Side-chain changes in a minibinder against HicA

A phenylalanine in a loop of HicA, a protein from Sphingobacteriaceae, was the most distinctive residue of the target site. Beside it lay strands bearing hydrophobic side chains, bordered by charged ones. All structures and binding outcomes described here were predicted by computer, and none was measured.

Target sequence: MSLPLTNHTLEKLEQLLLAIGFKVRYEKGNFKTGSCLLEHNKIVVVNKFSNLEGKIAALITLIKQTNPDENLLDEKQRQFFHSLQQTELF

Starting binder, 88 residues: SLARYRRNKRRVKRAVRKYKRAKRKLKRKIKRIKRNDGDSEEGKEEIEDAESELKLVEEFLERHEKVLKRGDVKDSKNVFHFDFGDIN

A model of the two together, with the target as the first chain:
């Protein structure tokens, strides 16, 4: 049950977050990738300096912490979201 | 519940303190680079990166301060706060 560590996987994770209502921002800095849910503002800030594996792992972790309205997801995205719930990191 | 509301309010206050500290550290870092290496290509890149990070910190500081000022802290399980932990 491992995901390929590719740019395609990263793009799928980004699109899933967008469908859930998050803005995904890539920023330079000395910080850990994280999210902010404050009021109705849903923002994920990705450390641009992280490698591909680090970006993917961080986004999976953040997505697993969400409880989205699955009606916002299309069929493929819903399947992907559920597969992430069963994914062990690494 | 009242406990979750109080916990979330404390998390917002903690985030504000961290953002203010990060803002001060970034301002000092930018001044230091400008003084020591501001004319080199490497120094200019470091300043640009630090200024970008400073703008991000200032944005999140403003967002969190507005929530505290308005009393709009939510009783929600999904309150997260972006953390600018390791600024040197």
């Amino acid at each position: 049950m491992s995901l390929p560590l590719t740019n395609h996987t990263l793009e799928k994770l980004e699109q899933l977050l967008l469908a859930i209502g998050f803005k995904v921002r890539y920023e330079k800095g000395n910080f850990k990738t994280g999210s902010c849910l404050l009021e109705h503002n849903k923002i994920v800030v990705v450390n641009k300096f992280s490698n591909l594996e680090g970006k993917i792992a961080a986004l999976i972790t953040l997505i697993k912490q969400t409880n989205p309205d699955e009606n916002l997801l299309d069929e493929k995205q819903r399947q992907f979201f559920h597969s992430l719930q069963q994914t062990e990191l690494f | 519940s009242l406990a979750r509301y109080r916990r979330n309010k404390r998390r917002v206050k903690r985030a504000v303190r961290k953002y203010k500290r990060a803002k001060r550290k970034l301002k000092r870092k930018i001044k230091r680079i400008k003084r020591n290496d501001g004319d080199s290509e490497e120094g200019k890149e470091e300043i640009e990166d630090a200024e970008s990070e400073l703008k991000l910190v200032e944005e999140f500081l403003e967002r969190h301060e507005k929530v505290l000022k308005r009393g709009d802290v939510k009783d929600s399980k999904n309150v997260f706060h972006f953390d600018f932990g390791d600024i040197n």

The binder initially met that phenylalanine, target F31, with L56 from its second helix and with F82 and F84 from the loop that follows. All changes were made in the binder, and each design was built from and compared with the best design so far.

(1) Changing L to V at position 56 and H to I at position 64 sent computed binding sharply down. These helix residues had rested against the target, L56 on E27 and F31 and H64 on L38, and the variant could not be placed reliably. Both replacements branch close to the backbone, which may have compromised the helix and its fit.

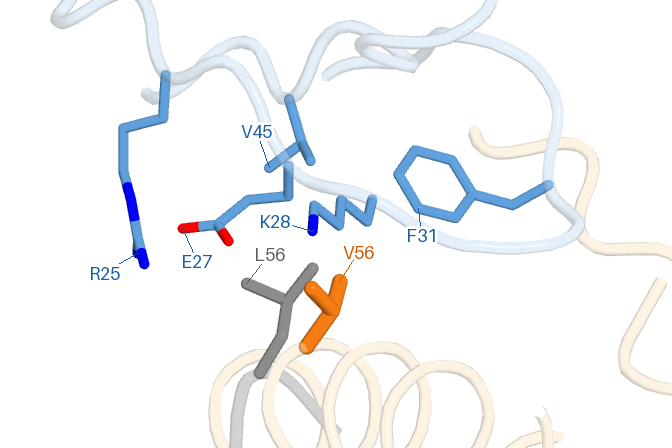
L to V at position 56, with the old side chain gray, the new one orange and target residues, including E27 and F31, blue. These views use one predicted model apiece and draw its polar contacts as dashes; the text counts only contacts that most of the models share.

(2) The loop changes D to Y at position 72 and V to Q at position 79 were expected to reduce affinity greatly. D72 had sat near the like-charged target E39, and V79 had grazed target L37. No dependable complex emerged, and those contacts did not explain so large a loss.

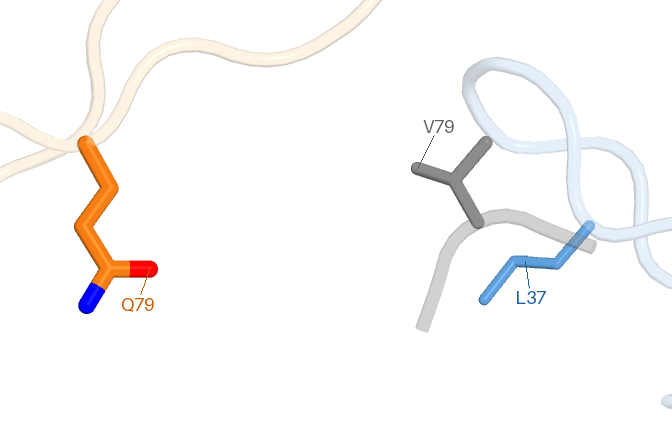
V to Q at position 79 beside target L37, with the variant overlaid on the earlier design's pose.

(3) With F to L at position 84, D to Y at position 86 and I to H at position 87, computed binding stayed about level, and the changes were not kept. L84 preserved the contact with target F31, suggesting that an aliphatic side chain could serve there. Y86 lay against target N30 and F31 in place of a backbone hydrogen bond to N30, while position 87 lost a marginal contact with N30.

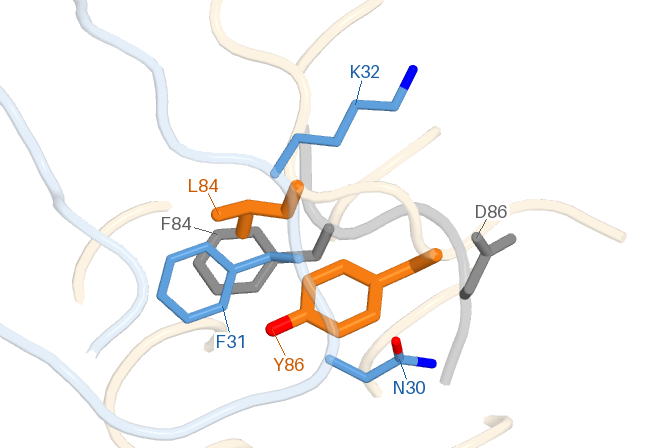
F to L at position 84 and D to Y at position 86, with target N30, F31 and K32.

(4) This design combined L to I at position 56 with D to E at position 86, and computed binding fell steeply. No reliable arrangement replaced the one in which L56 met target E27 and F31. Isoleucine is as large as leucine and position 86 had already accepted tyrosine, so side-chain shape at 56 was the likelier cause.

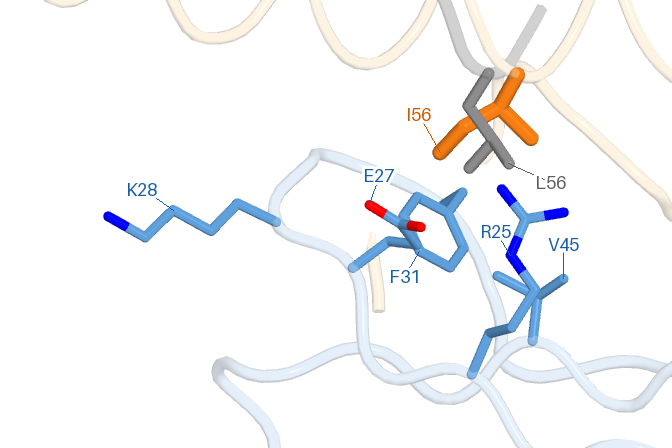
L to I at position 56, near target E27, F31 and V45.

(5) Changing D to N at position 49 and F to L at position 60 lowered computed binding. On the helix, F60 had covered target C36, I43 and V45, whereas L60 only brushed C36. N49 settled against target F49 and contacts formed elsewhere, including a backbone hydrogen bond from binder D83 to target K32. These gains apparently could not replace an aromatic ring on the hydrophobic strands.

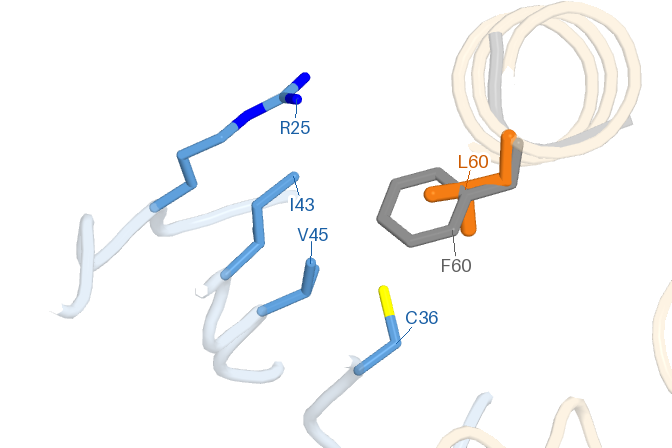
F to L at position 60, with target C36, I43 and V45.

(6) F to A at position 80 and F to Y at position 84 left expected affinity essentially unchanged, and the starting design was retained. F80 had touched target Q65 and formed a backbone hydrogen bond with L37, while A80 merely skimmed target S35 and C36. Y84 still met target F31. A large ring at 80 therefore seemed dispensable in this setting.

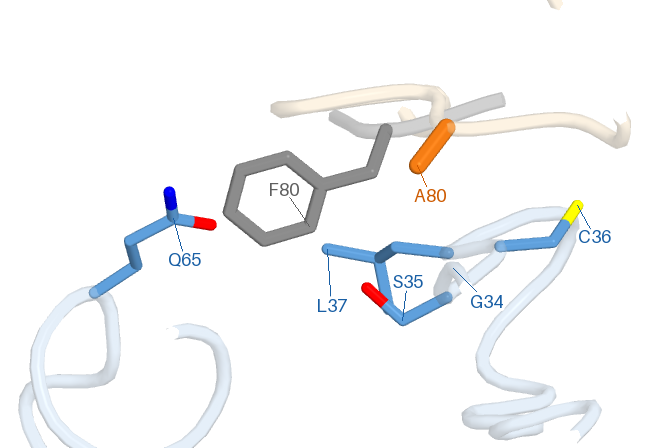
F to A at position 80, with target S35, C36, L37 and Q65.

(7) After changes of E to N at position 53 and F to V at position 60, computed binding dropped heavily. E53 had lain against target G29 and hydrogen-bonded to the backbone of N30, and F60 had covered the hydrophobic strands. The variant's placement was uncertain. Both shorter side chains may have fallen out of reach, consistent at position 60 with design 5.

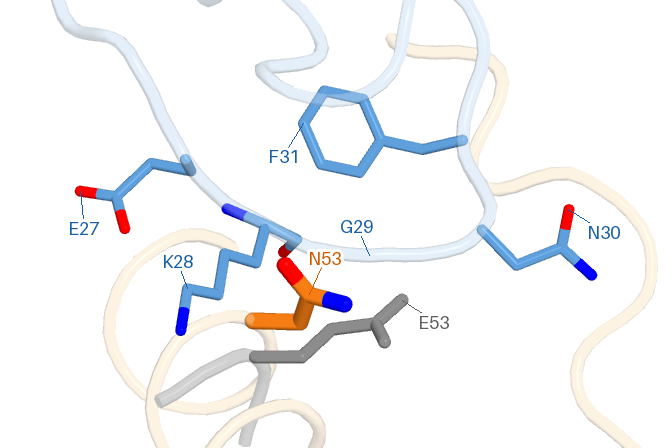
E to N at position 53, beside target G29, N30 and F31.

(8) L to P at position 56, together with E to D at position 59, was expected to reduce affinity severely. The contact of L56 with target F31 and the salt bridge from E59 to target R25 gave way to a poorly defined complex. Proline probably disrupted the helix, and the shorter aspartate may have reached R25 less easily.

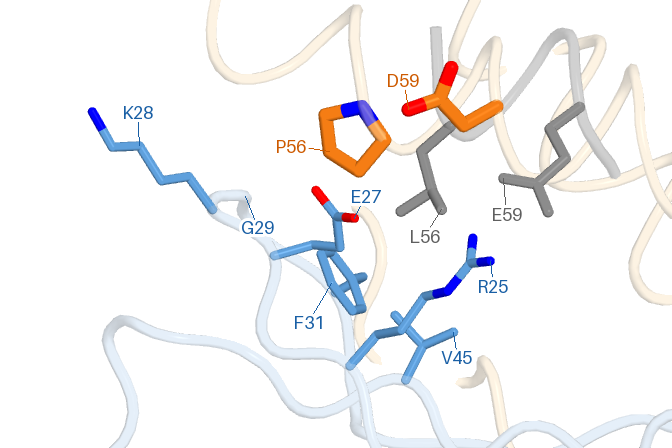
L to P at position 56 and E to D at position 59, with target R25, E27 and F31.

(9) With E to D at position 48, D to N at position 49 and V to A at position 67, computed binding went up, and this became the best design so far. D48 formed a salt bridge with target K28, where E48 had lacked a lasting partner, and N49 made fuller contact with target F49. A67 stayed against target L38 and added a backbone hydrogen bond to E39, perhaps because its small size allowed a closer approach. Binder S52 also gained a hydrogen bond to the backbone of target K28. All three changes were carried forward, though none could be credited alone.

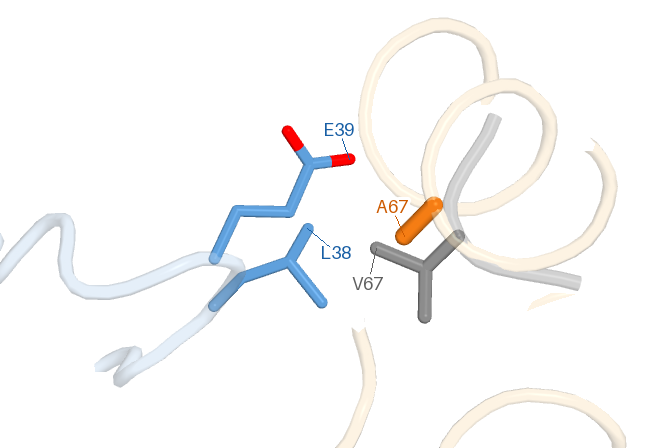
V to A at position 67, with target L38 and E39.

(10) The loop changes K to V at position 77, N to E at position 78 and F to P at position 80 brought computed binding down. V77 kept little of the lysine's contact with target L37, and position 78 remained unengaged. F80 had by now rested on target G34 and S35, but P80 found no stable partner. Proline's rigid backbone may have kept the loop from following the target strand.

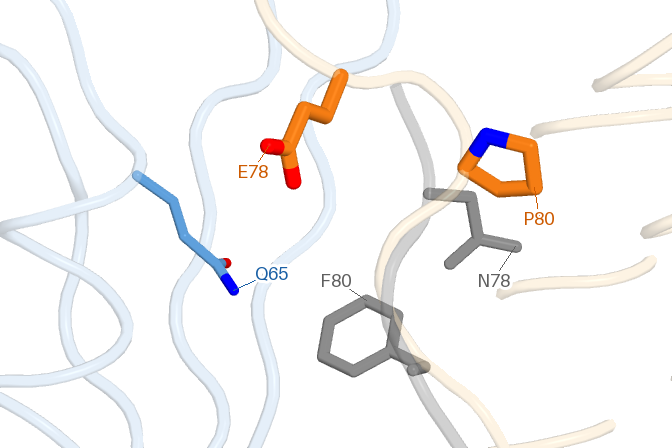
F to P at position 80 and N to E at position 78, with target Q65 and the old binder overlaid on the new pose.

(11) Changing D to W at position 48 and H to M at position 64 was expected to reduce affinity markedly. Tryptophan could not keep the salt bridge to target K28, and methionine replaced the ring that had met target L38. Either could have mattered, and there was no trustworthy structure to distinguish them.

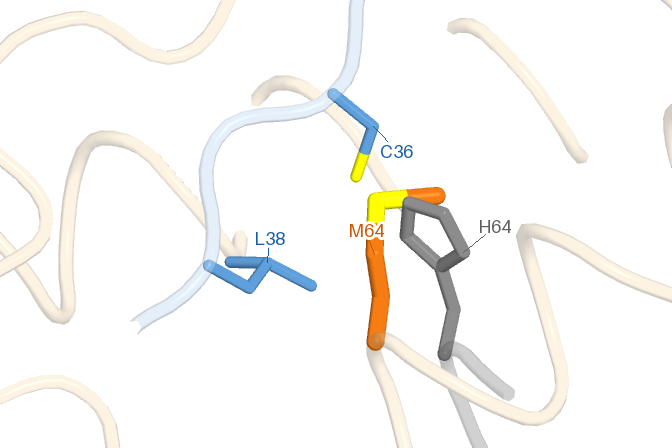
H to M at position 64, with target C36 and L38.

(12) V to R at position 79 and H to N at position 81 made computed binding go down. Where V79 had lightly touched target S35, R79 formed a backbone hydrogen bond with it and reached target Q65. Position 81 had no consistent contact before or after. The contacts did not account for the decline.

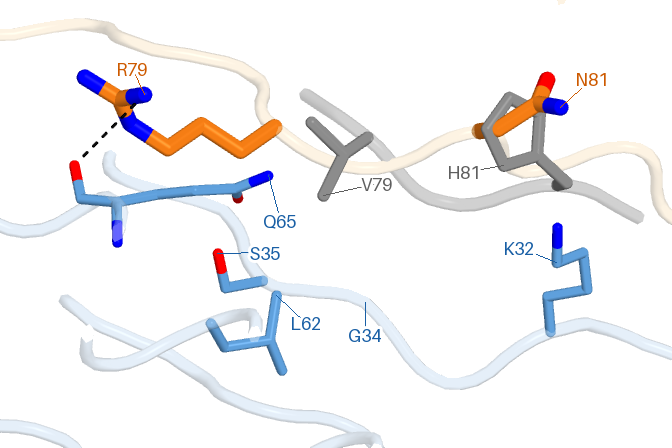
V to R at position 79 and H to N at position 81, with target S35, L62 and Q65.

(13) This design carried L to P at position 56, R to Y at position 63 and H to N at position 64, and computed binding fell a long way. It removed a positive charge near target R25, but also replaced the residues lying on target F31 and L38, and no convincing complex resulted. As in design 8, proline within the helix was a plausible cause, obscuring any effect at 63.

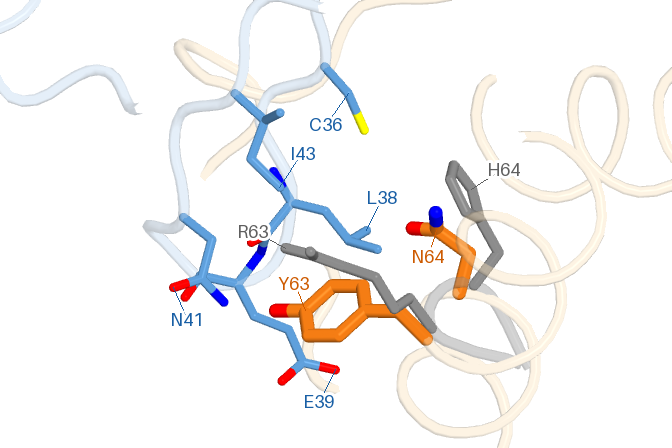
R to Y at position 63 and H to N at position 64, overlaid on the earlier design's pose with target L38 and N41.

(14) N to D at position 49 and F to P at position 80 produced a large fall in computed binding. D49 only grazed target K28 and F49, and binder S52 lost its hold on K28, suggesting that neutral asparagine suited this spot better. P80 met target L62 and Q65 and made a backbone hydrogen bond to S35. Proline had also accompanied the decline in design 10, so both changes may have contributed.

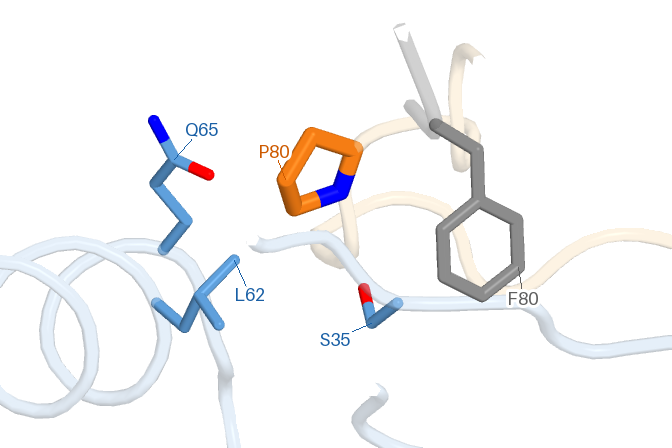
F to P at position 80, with target S35, L62 and Q65 and the old binder overlaid on the new pose.

(15) Changing R to M at position 63 and V to L at position 73 was expected to enhance affinity greatly, and both changes entered the best design so far. R63 had held a positive charge close to target R25, whereas M63 lay against target L38 and N41. In the loop, L73 reached target E39, which valine had not engaged, and binder F82 gained contact with target S35. Relief of repulsion and added packing probably helped, although the two changes were not tested separately.

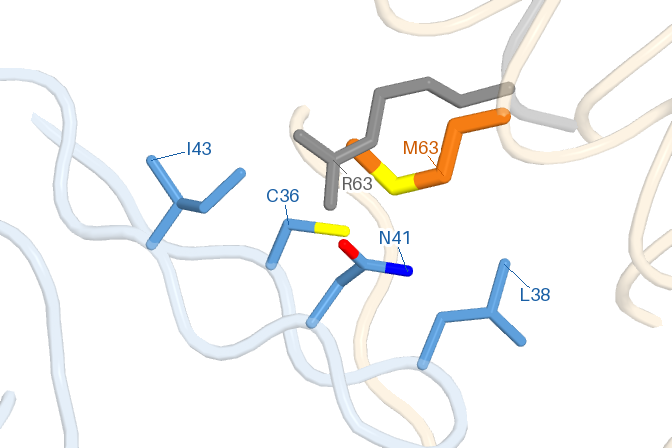
R to M at position 63, with target C36, L38, N41 and I43.

(16) With L to K at position 73 and F to M at position 80, computed binding went down sharply. K73 lost the contact with target E39 despite its complementary charge. F80 had rested on target L37 and hydrogen-bonded to its backbone, while M80 scarcely reached target S35 and C36, and binder F82 lost its packing against S35. Loosening of the loop apparently outweighed new helix contacts with target N30 and I43.

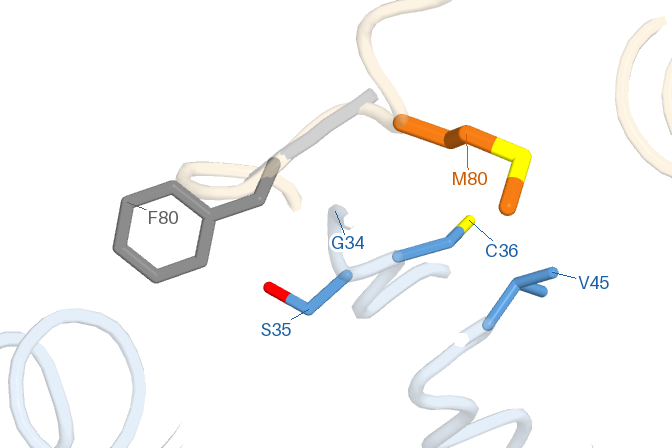
F to M at position 80, with target G34, S35 and C36 and the old binder overlaid on the new pose.

Design 15 was the best overall, with computed binding far above the start and a confidently predicted interface. It differed from the starting binder by D48, N49, M63, A67 and L73.

Final sequence: SLARYRRNKRRVKRAVRKYKRAKRKLKRKIKRIKRNDGDSEEGKEEIDNAESELKLVEEFLEMHEKALKRGDLKDSKNVFHFDFGDIN

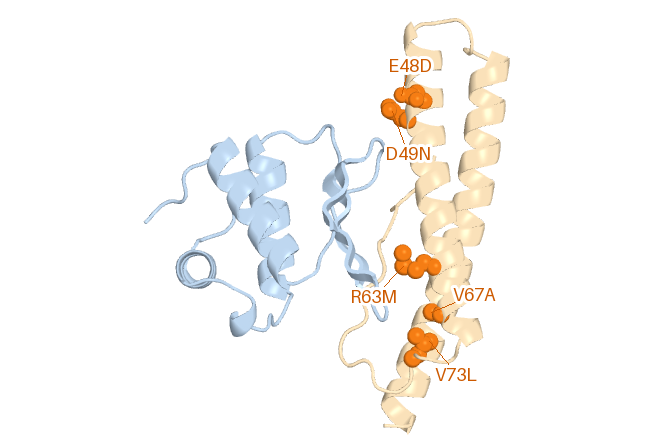
The final complex, with the target pale blue, the binder pale orange and side chains that differ from the start as orange spheres.

The predictions favored a helix and a loop that together covered target F31 and the neighboring hydrophobic strands. On the binder's helix, this meant leucine at 56 against target F31, an aromatic ring at 60 over C36 and V45, and uncharged methionine at 63, histidine at 64 and a small residue at 67 around L38. In the loop, it meant leucine at 73, F80 and F82 pairing their backbones with target L37 and S35, and an aromatic residue or leucine at 84 against target F31.

Around this core, the favored design matched the target's charges, pairing binder D48 with K28, E59 with R25 and R70 with E39. It had a neutral amide at 49, while binder S52 and E53 hydrogen-bonded to the target's loop backbone. The predictions argued against valine, isoleucine or proline at 56, smaller side chains at 60, proline at 80 and positive charge near target R25. Because every design combined changes, these preferences for individual positions remained inferences.